The target is a carbohydrate kinase PfkB domain-containing protein from Bdelloidea.

Target sequence: MNNCEDDKIRSGLIASGSILVDYIITINDWPMENCTSFIQREVKMTSGGAPYNIVKNLQLMKVDFPLSLVGLIGNDSNGKWIINDCIKSNIDITKLEIIKDSIPTSCTYVMAVENTNRRTFFHQQGTNGLLDEKHFDFYKTNAKLFYLGPLTQLNKLDQFNNERTNASRTLEKALLFGLETIVDFSSGKNLNYSQIAKSSLPFIDHLIINETEAGFIFNKILTSDNLTEIKQIANQLIDLGVRKSVTIHFSEGAILITKDKKIFSQGSIILPDNFIKSSVGAGDAFVSGIIYGIHQQWTFDKTLQLAVCVAAMSLSDESSTDGIKNIQQCLDLQRFGFRKLNI

Starting minibinder sequence: MEELIEELKRFAKDEVYKYSSDRNDPKLFTVKAYAERAAELLSEGEFEKAKETVEWMLIFIKFNWEGIPPYEEMAKDFKEFAKYMIEKIKEL

All structures and changes in binding described here are computed predictions, and none has been checked by measurement.

The first variant combines F29L, Y34I and F63M, and is predicted to bind far more weakly than the starting design. Originally, binder F29 rests against target K80, I83 and N84, Y34 against target I87, and F63 against target K95 and E97. With all three rings gone, the binder cannot be placed reliably, and the loss cannot be assigned to any one replacement.

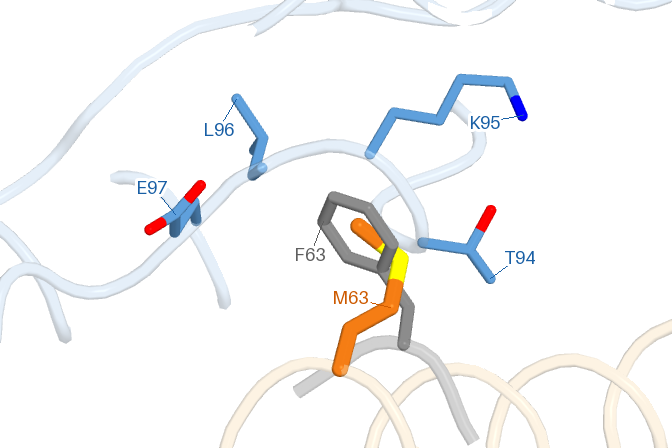
F63M beside target T94, K95, L96 and E97, with the old side chain gray, the new one orange and target residues blue. Dashes in these pictures mark polar contacts in a single prediction; only those that persist from model to model count as bonds in the text.

F29L alone is also expected to give a much weaker binder. Again no dependable binding geometry emerges. Leucine is hydrophobic but lacks phenylalanine's broad face, which may be needed to cover the target helix at K80, I83 and N84.

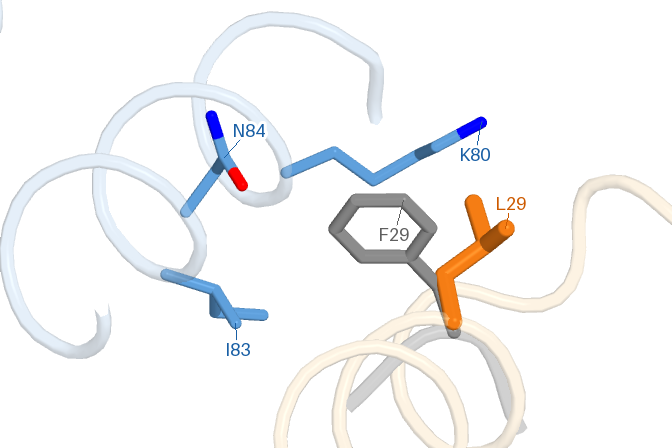
F29L laid onto the earlier design's pose, with target K80, I83 and N84.

With F29W, predicted binding is about unchanged. Tryptophan keeps the contacts with target K80 and I83, though not N84, suggesting that another aromatic ring can serve here. The starting design remains the current lead.

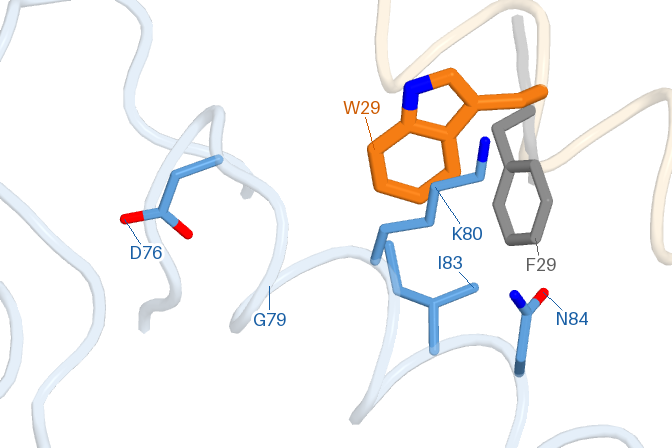
F29W with target D76, G79, K80, I83 and N84.

A variant carrying F29R, F60Y and N64D is predicted to bind far more weakly. In the current lead, binder F60 lies against target T94 and I98, and N64 hydrogen-bonds to the backbone of target L96. The variant's placement is too uncertain to reveal new contacts. Losing the ring at position 29 is a plausible cause, but the other replacements may contribute.

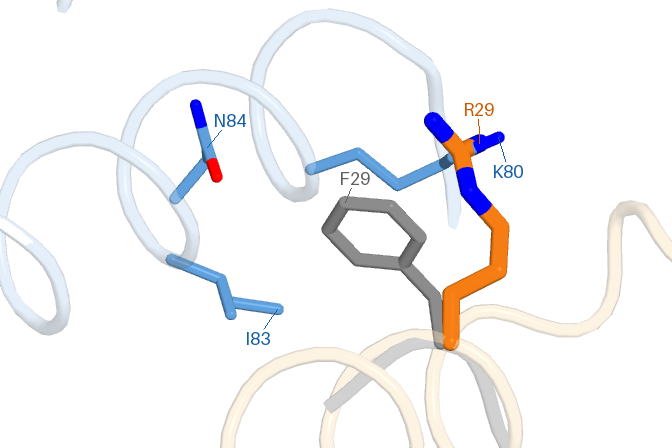
F29R superimposed on the earlier design's pose, with target K80, I83 and N84.

W56R is expected to make a stronger binder, and it becomes the current lead. Tryptophan lies across target N90, I91, D92 and T94. Arginine still touches D92 and T94, and adds a salt bridge to D92 and a hydrogen bond to the N90 backbone. A positively charged hydrogen-bond donor probably suits this polar, acidic target loop better than a bulky ring.

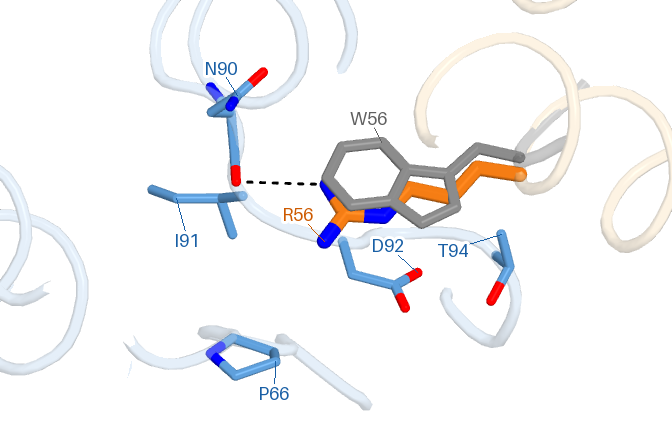
W56R with target N90, I91, D92 and T94.

The replacement F29Q gives a variant predicted to bind much more weakly. No trustworthy model of the complex results. Glutamine, like leucine and arginine, offers no aromatic face to target K80 and I83, which strengthens the inference that this site needs one.

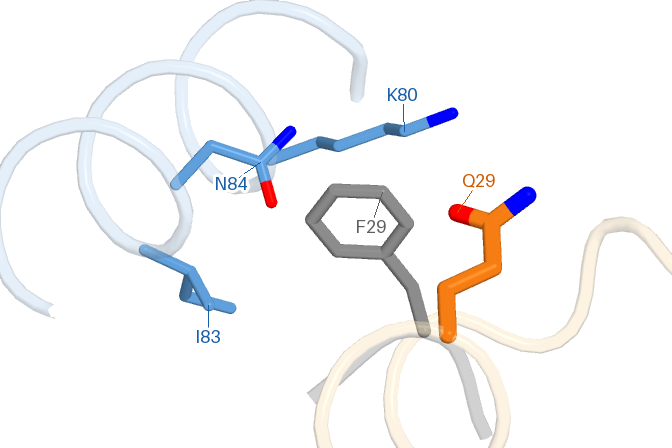
F29Q with target K80, I83 and N84.

The I59S variant is predicted to bind more tightly and is carried forward. Isoleucine sits against target T94, whereas serine only grazes it. Meanwhile, binder R56 leaves T94 and gains contact and a hydrogen bond with target N90, and binder F63 reaches T94. The smaller side chain may help indirectly, by letting its neighbors settle.

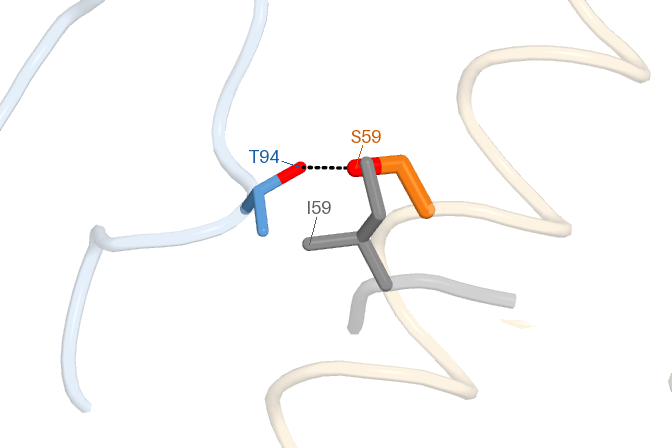
I59S beside target T94.

K49Q leaves expected binding about the same and is not kept. Neither lysine nor glutamine makes a lasting contact with the target from this position.

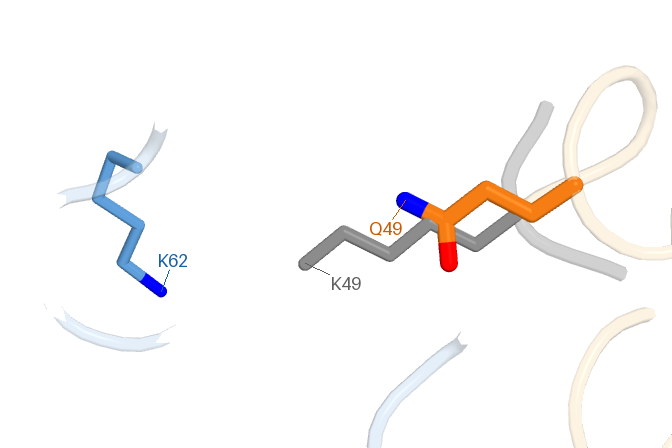
K49Q with target K62.

With P26L, the design is expected to be a stronger binder and takes over as the current lead. Proline touches target N75 and I98. Leucine retains both, extends to target G79, K80 and I83, and hydrogen-bonds to N75 through its backbone. Nearby, binder D25 gains a salt bridge to target K100, while binder N24 trades its hydrogen bond with target K80 for a backbone bond to N75. Fuller packing between the target's helix and strand likely contributes to the gain.

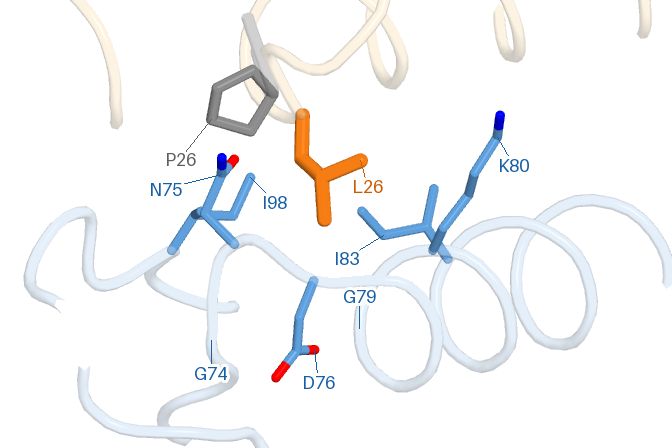
P26L with target N75, G79, K80, I83 and I98.

F63R is predicted to bind about as tightly as the current lead, so phenylalanine stays. Arginine keeps the contact with target K95 and forms a salt bridge with target D137, but it also brings a positive charge close to that lysine. The binder's backbone bonds to target N75 and its salt bridge to K100 disappear, so gains and losses may cancel.

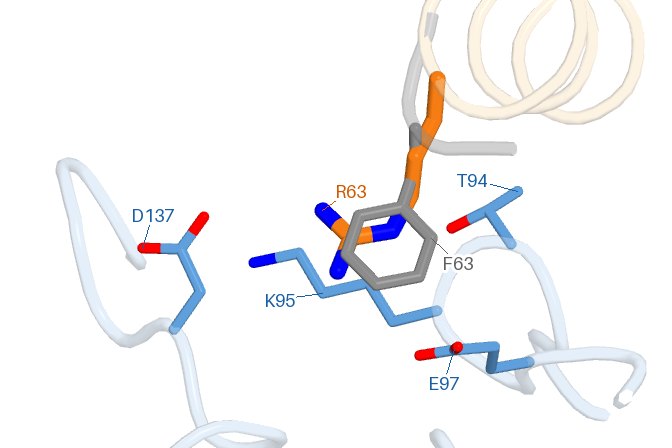
F63R with target T94, K95, E97 and D137.

The replacement E15D makes no appreciable difference to predicted binding and is set aside. It shortens an acidic side chain in the binder's first helix, where neither version steadily engages the target.

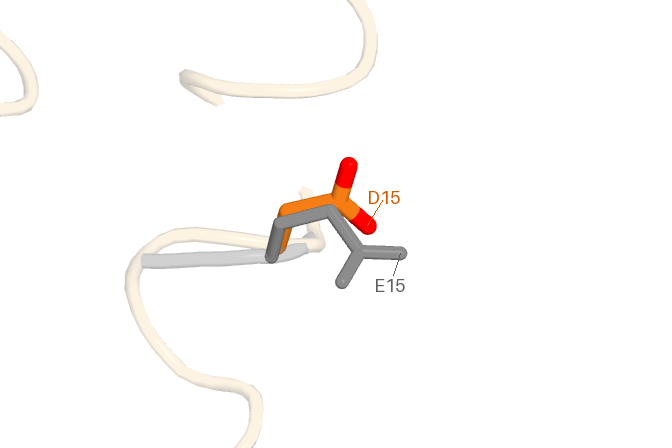
E15D, with no target residue near enough to be drawn.

The N24D variant is expected to bind about equally well, and the current lead stands. Asparagine in this binder loop uses its backbone to hydrogen-bond to target N75, while aspartate hardly reaches that residue. The bond therefore seems dispensable.

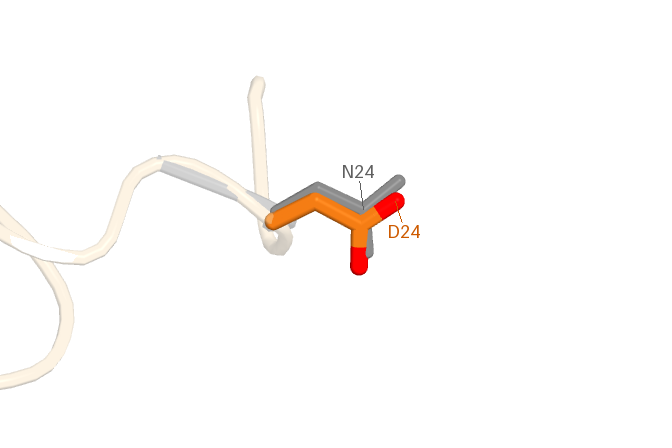
N24D, with no target residue close enough to show.

Together, Y34S, R37W and E91K yield a variant predicted to bind more tightly, and all three are retained. Binder R37 contacts target I87 and K88 and hydrogen-bonds to the K88 backbone. Tryptophan lies against both residues too, but bonds to the I87 backbone and to target N90. Binder S34 largely gives up tyrosine's contact with I87, and binder position 91 has no stable target contact before or after. Elsewhere, binder S59 gains a hydrogen bond to target T94, and the backbone bonds to target N75 are lost. Serine at 34 may make room for the large ring at 37, but no variant separates the three effects.

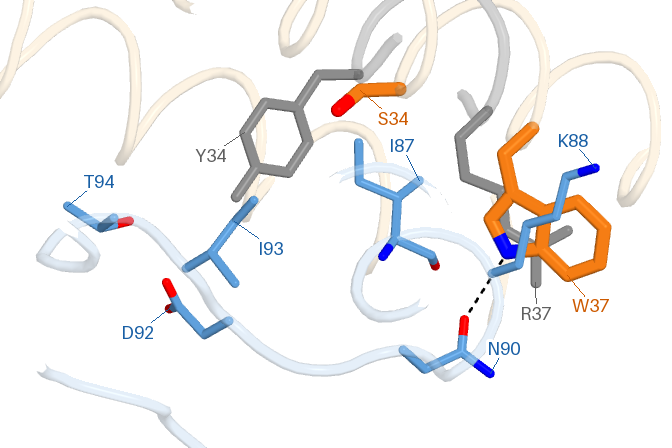
R37W and Y34S with target I87, K88, N90, D92, I93 and T94.

S34K is expected to produce a weaker binder and is dropped. Lysine restores close contact with target I87, and the backbone bonds to target N75 return, but the hydrogen bonds from binder W37 to target N90 and from binder S59 to target T94 are lost. A long side chain here may disturb the fit around W37.

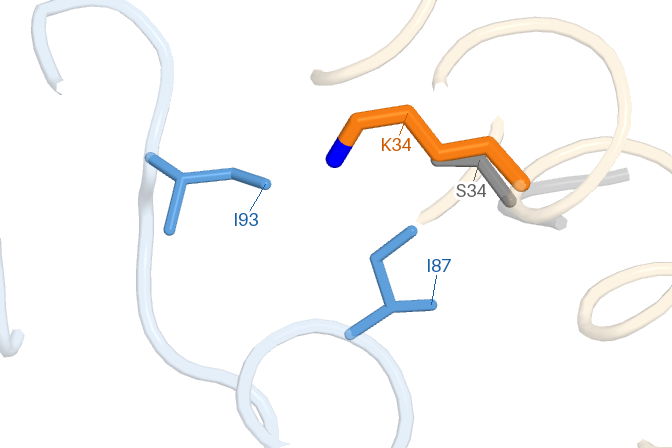
S34K with target I87 and I93.

The best design overall carries P26L, Y34S, R37W, W56R, I59S and E91K, and is predicted to bind far more tightly than the starting design, with a confidently modelled interface.

Its sequence: MEELIEELKRFAKDEVYKYSSDRNDLKLFTVKASAEWAAELLSEGEFEKAKETVERMLSFIKFNWEGIPPYEEMAKDFKEFAKYMIEKIKKL

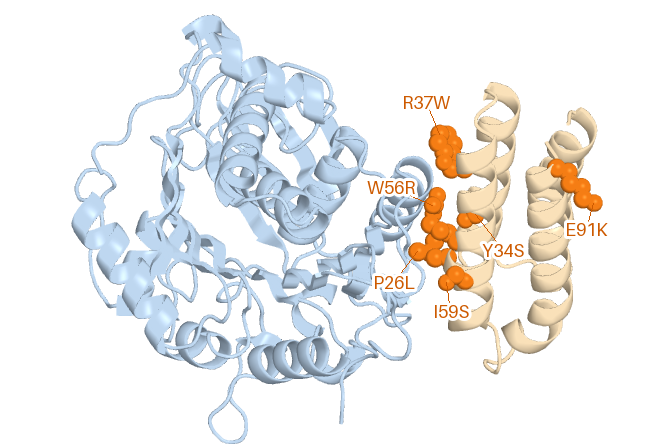
The whole final complex, with the target pale blue, the binder pale orange and side chains that differ from the start as orange spheres.

Against this target, the predictions favor large hydrophobic side chains along the target helix from G79 to K88. The binder's second helix supplies leucine at 26, an aromatic ring at 29 and tryptophan at 37 alongside a small serine at 34, with T30 also touching target I83. Along the target loop from N90 to K95, they favor mostly polar partners from the binder's third helix: arginine at 56 beside target N90 and D92, and serine at 59 and the original asparagine at 64, both hydrogen-bonding to target T94. Binder position 63 accepts phenylalanine or arginine against target K95.

The predictions argue most strongly against a nonaromatic residue at binder position 29, and also against lysine at 34 next to W37. The replacements tried at binder positions 15, 24 and 49 offer no predicted advantage.